# Fitting an antibody to an acidic face of the Toll-like receptor 7 TIR domain

This site mixes exposed hydrophobic side chains with a run of acidic ones and a few basic neighbours. A binder has to cover the greasy surface without stripping water from charges it cannot pair. The target is the TIR domain of Drosophila melanogaster Toll-like receptor 7, and the binder is an antibody Fv.

Target: KLYDAVLLHSAKDSEFVCQHLAAQLETGRPPLRVCLQHRDLAHDATHYQLLEATRVSRRVVILLTRNFLQTEWARCELRRSVHDALRGRPQKLVIIEEPEVAFEAESDIELLPYLKTSAVHRIRRSDRHFWEKLRYAL

Starting design: VH: QVQLVQSGAEVKKPGSSVKVSCKVSGGTFSKYIINWVRQAPGQGLEWMGRILLVNGRTNYAQKFQGRVTITADESTSTAYMELSSLRSEDTAVYYCARLSIKTKDAIWGQGTMVTVSS VL: DIQMTQSPSSLSASVGDRVTITCQASQDINNWLNWYQHKPGKAPNLLISDASTLQTGVPSRFSGSGSGTHFTFTISSLQPEDIATYYCQHYDGYTGVTFGQGTKLEIK

Backbone model:
Amino acid sequence: KLYDAVLLHSAKDSEFVCQHLAAQLETGRPPLRVCLQHRDLAHDATHYQLLEATRVSRRVVILLTRNFLQTEWARCELRRSVHDALRGRPQKLVIIEEPEVAFEAESDIELLPYLKTSAVHRIRRSDRHFWEKLRYAL
Amino acid sequence: QVQLVQSGAEVKKPGSSVKVSCKVSGGTFSKYIINWVRQAPGQGLEWMGRILLVNGRTNYAQKFQGRVTITADESTSTAYMELSSLRSEDTAVYYCARLSIKTKDAIWGQGTMVTVSS
Amino acid sequence: DIQMTQSPSSLSASVGDRVTITCQASQDINNWLNWYQHKPGKAPNLLISDASTLQTGVPSRFSGSGSGTHFTFTISSLQPEDIATYYCQHYDGYTGVTFGQGTKLEIK
């Protein structure tokens, strides 16, 4: 696999993703190879481009924020790519949850199957062991 | 447009139960989270709990845990709040509300007055 | 879990006055705080979401600010129709919803 993880996130969360999340993963021990949606893929990546990124990655990581639900998850192309990448492989998905959206995200009929299954790692961003749990899931 | 219409006022005796209904019209029923909030005379707003309509998952305020039951019936697009072991201090106006982070709106029912007296 | 402490509990002001209401959270809640207006006999009305975002149709004299643990709500020039009780409200996907105690605003 070319990447240990592809990180799907809202462009509005790019500062957190680049400066904190990716920085910790890429410089930690061991360093991880991370594909960031808005750093490493074309602007408005198509279904094919997103699916290819997931194919060459060990894990698909979603940063689940209000921004993500309002922007990226509203895109048919992204939803289709995620469903296609995870068909028969739900364990490939890791979800980083912001407390703000944790309850409401379960009302989304396309996210709900992933949020309900024990095969998917759901990690609260507010968890005091966040980095340990994230590295374990990757 | 989404509307929430509640059942009518009720007068109850201490020790009994009340079940208030909240009919949701408009939009897609399964997309909603219905919250229940009450206000006793001279008091502030008090959150009681919520239900995720797609699967019936509930979350209750600690104060009401054990006395409140929130349910939903998809076939009638109606959410319910049942409060048991009523006391005089449960006299209040009870509201259902659709509060959504995703759509950035708040839609409230008209309120249901519940009076608990001997 | 999270406690929301609102100040003052009541307030008298004249038409045209600047009114400020504060809300303190017992722990850091980012900007996950709303402000509501509630008039007797009516349902609560959402004025401000996410600490500072004015809702559609709400007059510009209303504003909010703050993050973390300290939040303020301001009416820049009080109007007669602004008489109500105002509430801050925290929301959270794990613990639910918490309202402040309320601030009853009266004329003079």
């Amino acid at each position: 696999k070319l990447y240990d993880a592809v990180l799907l996130h809202s462009a509005k969360d790019s500062e957190f993703v680049c400066q904190h999340l990716a920085a910790q993963l890429e410089t930690g021990r061991p360093p991880l190879r991370v594909c960031l949606q808005h750093r490493d893929l074309a602007h408005d990546a198509t279904h094919y481009q997103l699916l290819e990124a997931t194919r060459v990655s060990r894990r698909v990581v979603i940063l689940l924020t209000r921004n993500f639900l309002q922007t990226e998850w509203a895109r048919c192309e992204l939803r289709r790519s995620v469903h296609d990448a995870l068909r028969g492989r739900p364990q490939k998905l890791v979800i980083i949850e912001e407390p703000e959206v944790a309850f409401e995200a379960e009302s989304d009929i396309e996210l709900l199957p992933y949020l309900k299954t024990s095969a998917v790692h759901r990690i609260r961003r507010s968890d005091r062991h966040f980095w340990e749990k994230l590295r374990y899931a990757l | 447009q989404v509307q929430l219409v509640q059942s009518g006022a009720e007068v109850k005796k201490p020790g009994s139960s009340v079940k208030v209904s909240c009919k949701v019209s408009g939009g897609t029923f399964s997309k909603y989270i219905i919250n229940w909030v009450r206000q006793a005379p001279g008091q502030g707003l008090e959150w009681m709990g919520r239900i995720l309509l797609v699967n019936g998952r509930t979350n209750y305020a600690q104060k009401f845990q054990g006395r409140v039951t929130i349910t939903a019936d998809e076939s009638t697009s109606t959410a319910y709040m049942e409060l048991s072991s009523l006391r005089s201090e449960d006299t209040a106006v009870y509201y259902c509300a659709r509060l959504s982070i995703k759509t950035k709106d708040a839609i409230w029912g008209q309120g249901t007055m519940v009076t608990v007296s001997s | 879990d999270i406690q929301m402490t609102q100040s003052p509990s009541s307030l008298s002001a004249s038409v045209g006055d600047r009114v400020t209401i504060t809300c303190q959270a017992s722990q850091d809640i980012n900007n996950w705080l709303n402000w509501y207006q509630h008039k007797p006999g009516k349902a609560p009305n959402l004025l401000i979401s996410d600490a500072s975002t004015l809702q559609t149709g709400v007059p510009s004299r209303f504003s909010g600010s703050g993050s973390g643990t300290h939040f303020t709500f301001t009416i820049s020039s009080l109007q007669p129709e602004d008489i109500a009780t105002y509430y801050c409200q925290h929301y959270d996907g794990y613990t639910g919803v918490t309202f402040g105690q309320g601030t009853k605003l009266e004329i003079k």

Computed predictions, rather than measurements, supply every structure and outcome here. Heavy- and light-chain residues carry H: and L:, target residues have no prefix, and numbering is sequential along each chain. Each mutant is built on, and compared with, the best design so far, called the parent.

## 1. H:I51T + L:Y91N

H:I51 in CDR-H2 only grazes F103, as L:Y91 in CDR-L3 does E100. Predicted affinity: a decline from the parent. The mutant cannot be placed reliably, and such faint contacts do not explain the loss. Either original residue may help shape its loop.

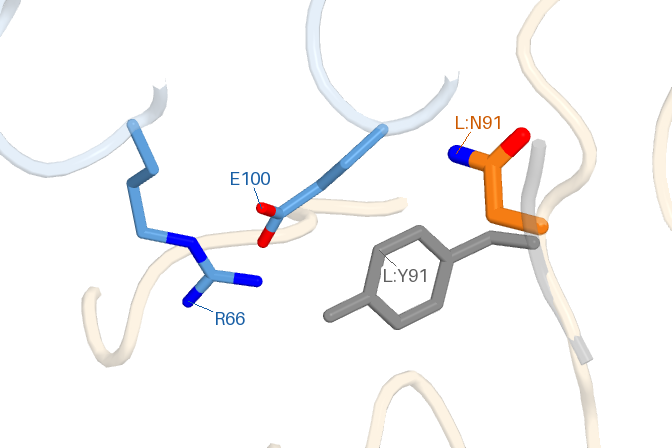
L:Y91N overlaid on the parent's pose near R66 and E100, with the old side chain gray, the new one orange and target residues blue. Here and below, any dashes link polar atoms that lie close in one sampled model; some don't hold up in repeat predictions, and the text doesn't count them.

## 2. H:R57W + L:Y91R

H:R57 in CDR-H2 rests on F103 and forms a salt bridge with E106, while L:Y91 brushes E100. The pair is a predicted loss for binding. No dependable pose emerges. Tryptophan cannot keep the salt bridge, but replacing L:Y91 again could also be responsible.

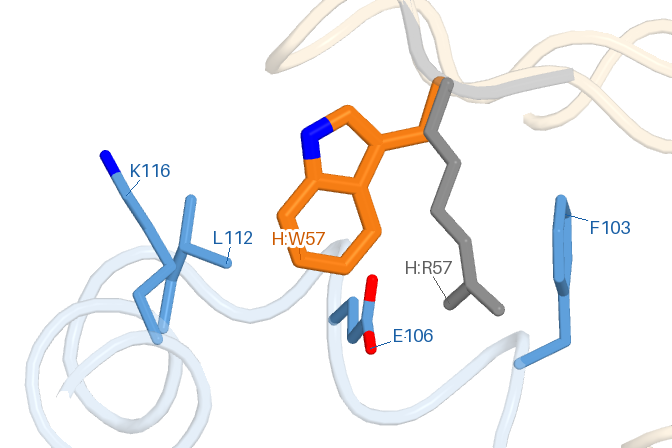
H:R57W overlaid on the parent's pose, with F103, E106, L112 and K116.

## 3. H:K102I

H:K102 in CDR-H3 pairs with D108, and its backbone hydrogen-bonds to Q70 and E104. The mutant's affinity is estimated to be higher than the parent's, and the swap is kept. Isoleucine packs against L69 and E104 and retains the backbone bond to Q70. Elsewhere, H:I101 stops packing against R66, and L:D50 is no longer near the like-charged E100. Nonpolar contact with L69 seems worth more than the salt bridge, perhaps because water weakens exposed ion pairs.

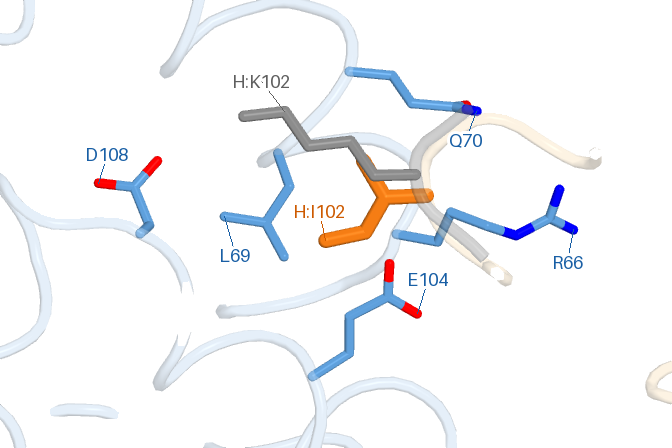
H:K102I with R66, L69, Q70, E104 and D108.

## 4. H:L99F + H:S100I

In CDR-H3, H:L99 scarcely reaches E104, while H:S100 hydrogen-bonds to it. Predicted affinity: no real departure from the parent, which stays. Phenylalanine finds no lasting contact and isoleucine merely skims E104. A backbone bond from H:I102 to E104 appears, possibly offsetting the lost serine bond.

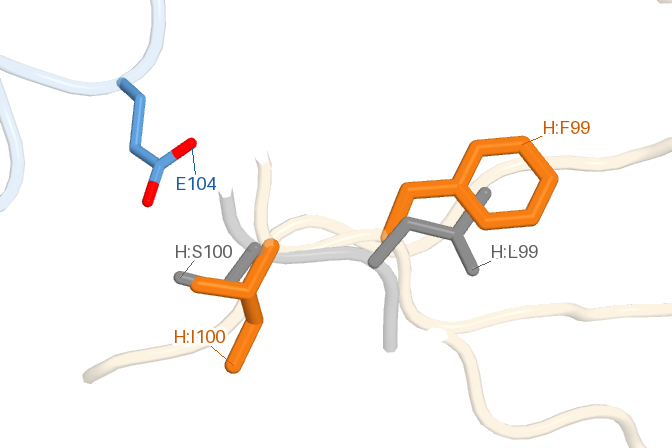
H:L99F + H:S100I beside E104.

## 5. H:I101D + L:W32Y

H:I101 lies against E100 and V101, with backbone bonds to R66 and E104. L:W32 in CDR-L1 covers P99 and E100 and hydrogen-bonds to the latter. Together the swaps are a large predicted loss for binding, leaving no reliable pose. Aspartate placed between two target glutamates is the likelier culprit, although neither swap is tested alone.

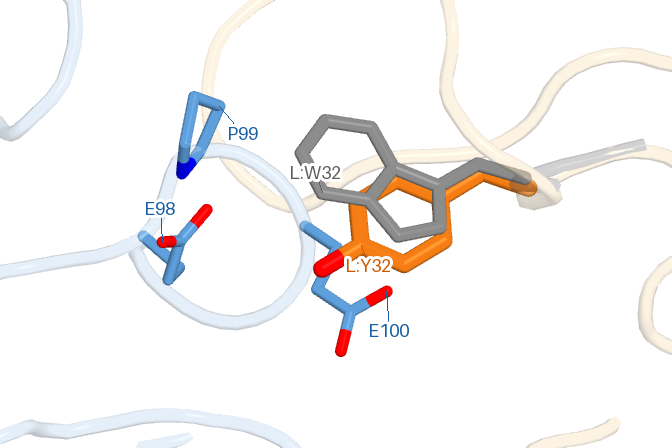
L:W32Y overlaid on the parent's pose, with E98, P99 and E100.

## 6. H:S100R + L:Y94S

H:S100 hydrogen-bonds to E104. L:Y94 in CDR-L3 bonds to E97 and lies across P99, A102 and R124. This mutant's affinity is estimated to be far lower than the parent's, and its placement is uncertain. Serine is probably too small to replace the tyrosine's broad contact, and arginine may crowd CDR-H3.

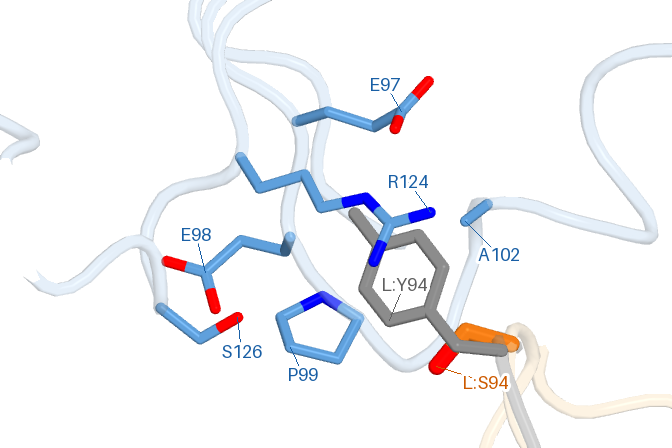
L:Y94S overlaid on the parent's pose, near E97, P99, A102 and R124.

## 7. L:W32L + L:D50Y

L:W32 contacts P99 and E100, while L:D50 in CDR-L2 forms a salt bridge with R66. Predicted affinity: essentially unchanged, so the parent stays. Leucine keeps only the packing against E100, and tyrosine both leans on R66 and hydrogen-bonds to it. The new R66 contacts may compensate for those given up.

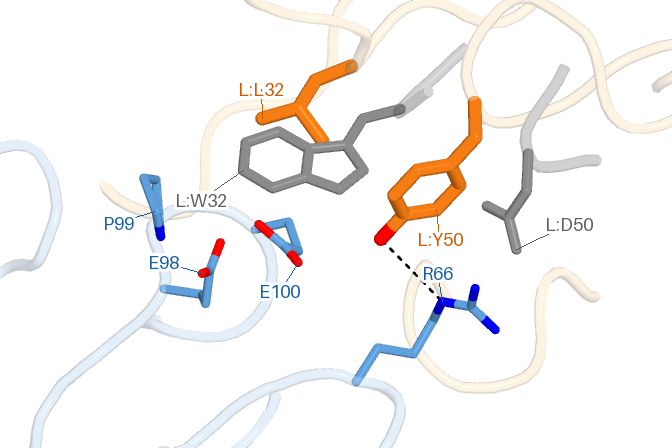
L:W32L + L:D50Y with R66, E98, P99 and E100.

## 8. L:W32H + L:D50W

These swaps again replace the ring over P99 and E100 and the acid paired with R66. They are modelled as binding-neutral and are not kept. Histidine touches and hydrogen-bonds to E100, while tryptophan lies against R66. That arginine apparently accepts an aromatic partner in place of a countercharge.

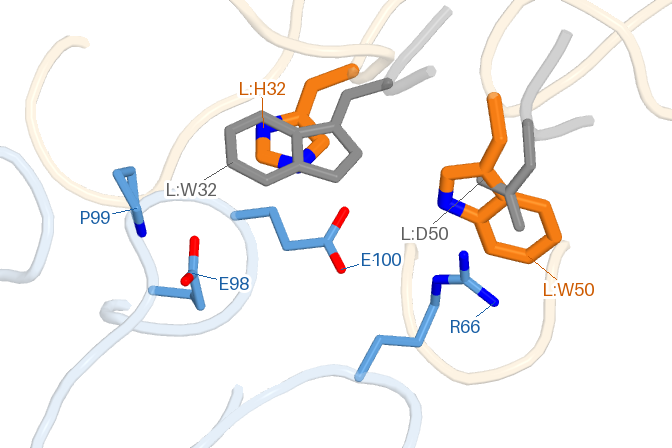
L:W32H + L:D50W with R66, E98, P99 and E100.

## 9. H:L52F

H:L52 in CDR-H2 nestles against F103, E106 and S107 on a target helix. The mutant's affinity is estimated to be far below the parent's. No trustworthy pose results. Both side chains are hydrophobic, so shape is the likely problem: a rigid ring may not fit where leucine does.

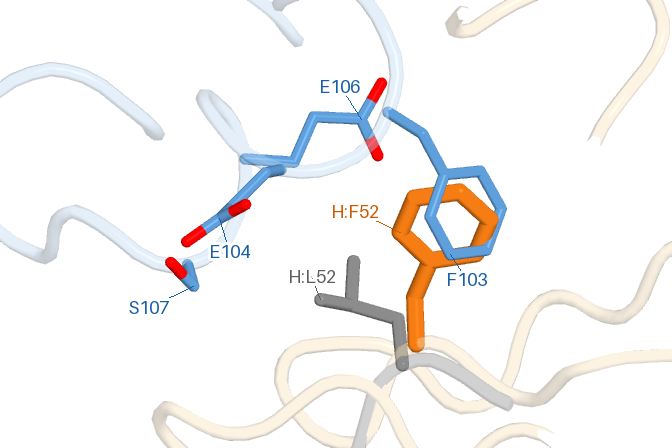
H:L52F overlaid on the parent's pose, with F103, E104, E106 and S107.

## 10. H:I33V + H:V54L

H:I33 in CDR-H1 presses on F103 and E104, whereas H:V54 in CDR-H2 hardly reaches E106 and S107. Predicted affinity: an improvement over the parent, and both swaps carry forward. Valine preserves the contacts at H:33, and the longer leucine settles against S107 and L112. That added reach plausibly explains the gain, though the two effects are not separated.

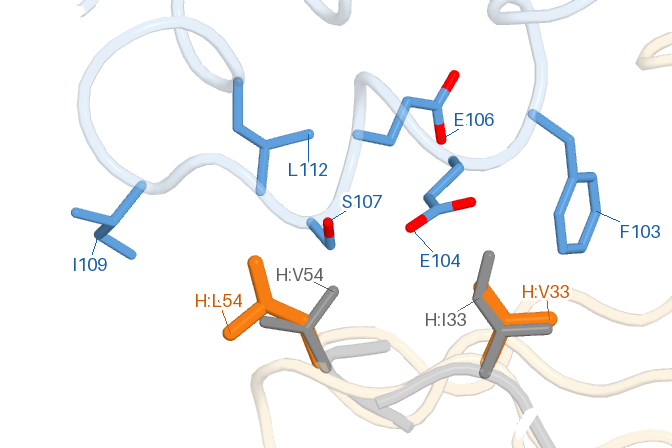
H:I33V + H:V54L with F103, E104, S107, I109 and L112.

## 11. H:R57K + L:Y94K

H:R57 packs against F103 and E106 and pairs with the latter's charge. L:Y94 spans E97, P99, A102 and R124. The combination is a computed loss for binding. H:K57 keeps the salt bridge and F103 contact, but L:K94 touches only P99, and several CDR-H3 contacts rearrange. Losing the tyrosine's ring and its bond to E97 is the likelier cause.

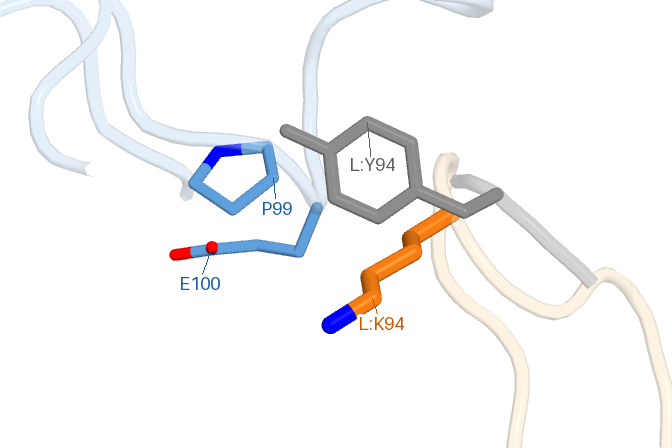
L:Y94K near P99 and E100, with the parent overlaid on the mutant's pose.

## 12. H:Y32F + H:K104R

H:Y32 in CDR-H1 has no stable target contact, and H:K104 in CDR-H3 lies against the like-charged R66. The mutant's affinity is estimated to exceed the parent's, so both swaps are kept. H:F32 also lacks a stable contact, and H:R104 still puts positive charge near R66. The contacts do not explain this gain.

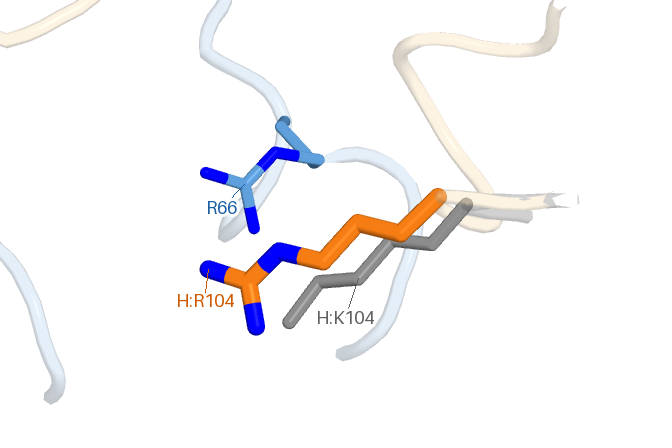
H:K104R beside R66.

## 13. H:L52I + H:R57K

H:L52 touches F103, E106 and S107, while H:R57 lies on F103 and forms its salt bridge with E106. Predicted affinity: an improvement, making this the new parent. Both replacements preserve those contacts. H:N55 gains packing against L112, as H:I101 does against V101 and E104. Meanwhile H:I102 loses a backbone bond to E104, and L:W32 loses its P99 contact and E100 bond. The interface may be settling into a better fit, with neither swap clearly responsible.

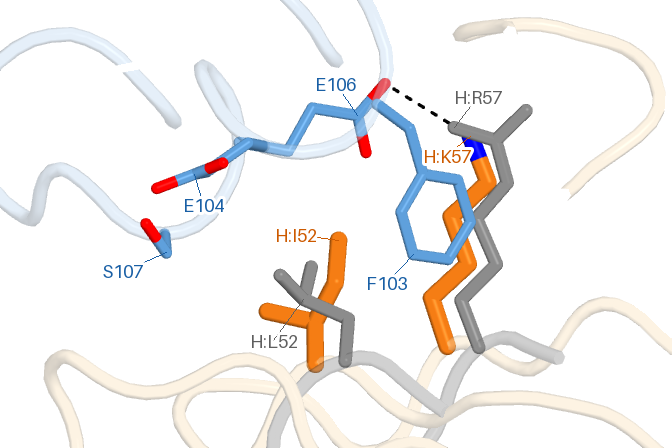
H:L52I + H:R57K with F103, E104, E106 and S107.

## 14. L:G93V

L:G93 in CDR-L3 makes a backbone-to-backbone hydrogen bond with P99. The swap is a large predicted loss for binding, and the mutant has no convincing pose. Glycine probably permits a close approach or a backbone turn that branched valine cannot match.

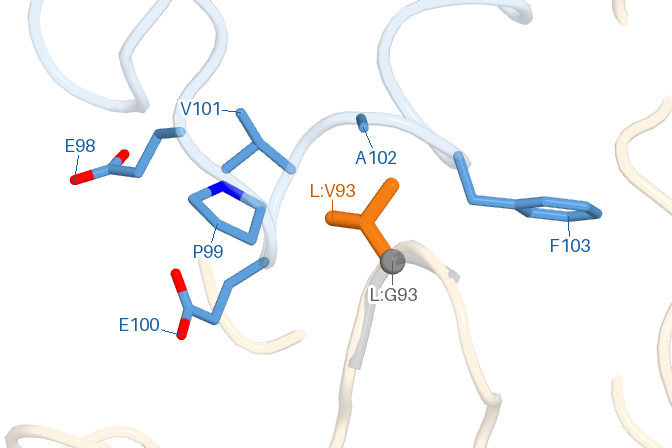
L:G93V overlaid on the parent's pose, beside target residues E98 through F103.

## 15. H:L54A + H:S100R

H:L54 covers S107, I109 and L112, and H:S100 hydrogen-bonds to E104. This mutant's affinity is estimated to be lower than the parent's. Alanine loses steady contact, while arginine only grazes E104 and forms no salt bridge. Uncovering the hydrophobic patch probably hurts, but H:S100R, also present in mutant 6, may share the blame.

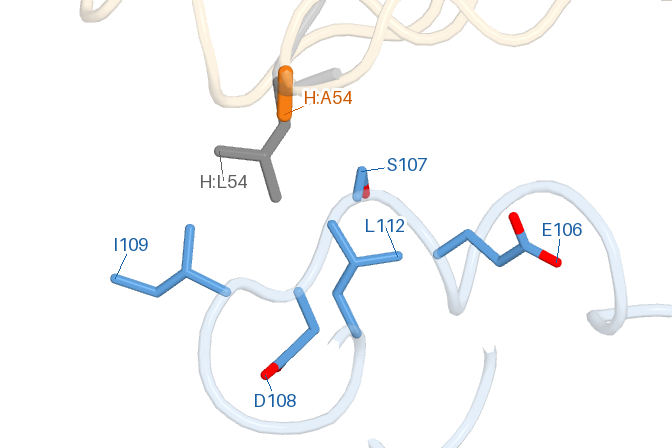
H:L54A with E106, S107, D108, I109 and L112.

## The resulting design

Mutant 13 is the best overall, with a confidently modelled interface and far better predicted binding than the start. It carries H:Y32F + H:I33V + H:L52I + H:V54L + H:R57K + H:K102I + H:K104R, and its light chain is unchanged.

Final design: VH: QVQLVQSGAEVKKPGSSVKVSCKVSGGTFSKFVINWVRQAPGQGLEWMGRIILLNGKTNYAQKFQGRVTITADESTSTAYMELSSLRSEDTAVYYCARLSIITRDAIWGQGTMVTVSS VL: DIQMTQSPSSLSASVGDRVTITCQASQDINNWLNWYQHKPGKAPNLLISDASTLQTGVPSRFSGSGSGTHFTFTISSLQPEDIATYYCQHYDGYTGVTFGQGTKLEIK

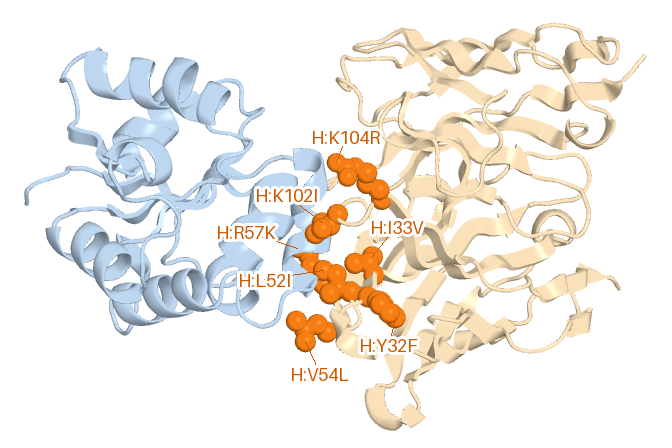
The final complex, with the target pale blue, the binder pale orange and the changed side chains as orange spheres.

## What this target wants

The predictions favor closely fitted aliphatic side chains along the target's helices: valine at H:33 and isoleucine at H:52 around F103, leucine at H:54 reaching I109 and L112, and isoleucines at H:101 and H:102 against V101 and L69. Among the gains, only H:K102I is isolated. Polar support comes from a positive charge at H:57 for E106 and from CDR-H3 backbone bonds to R66, Q70 and E104.

On the light chain, they favor glycine at L:93 and tyrosine at L:94 beside P99. L:32 and L:50 are more permissive, at least when changed together.

The clearest things to avoid are phenylalanine at H:52 and valine at L:93. Paired swaps also argue, less directly, against an acid at H:101, arginine at H:100, alanine at H:54, tryptophan at H:57, and replacing L:Y91 or L:Y94.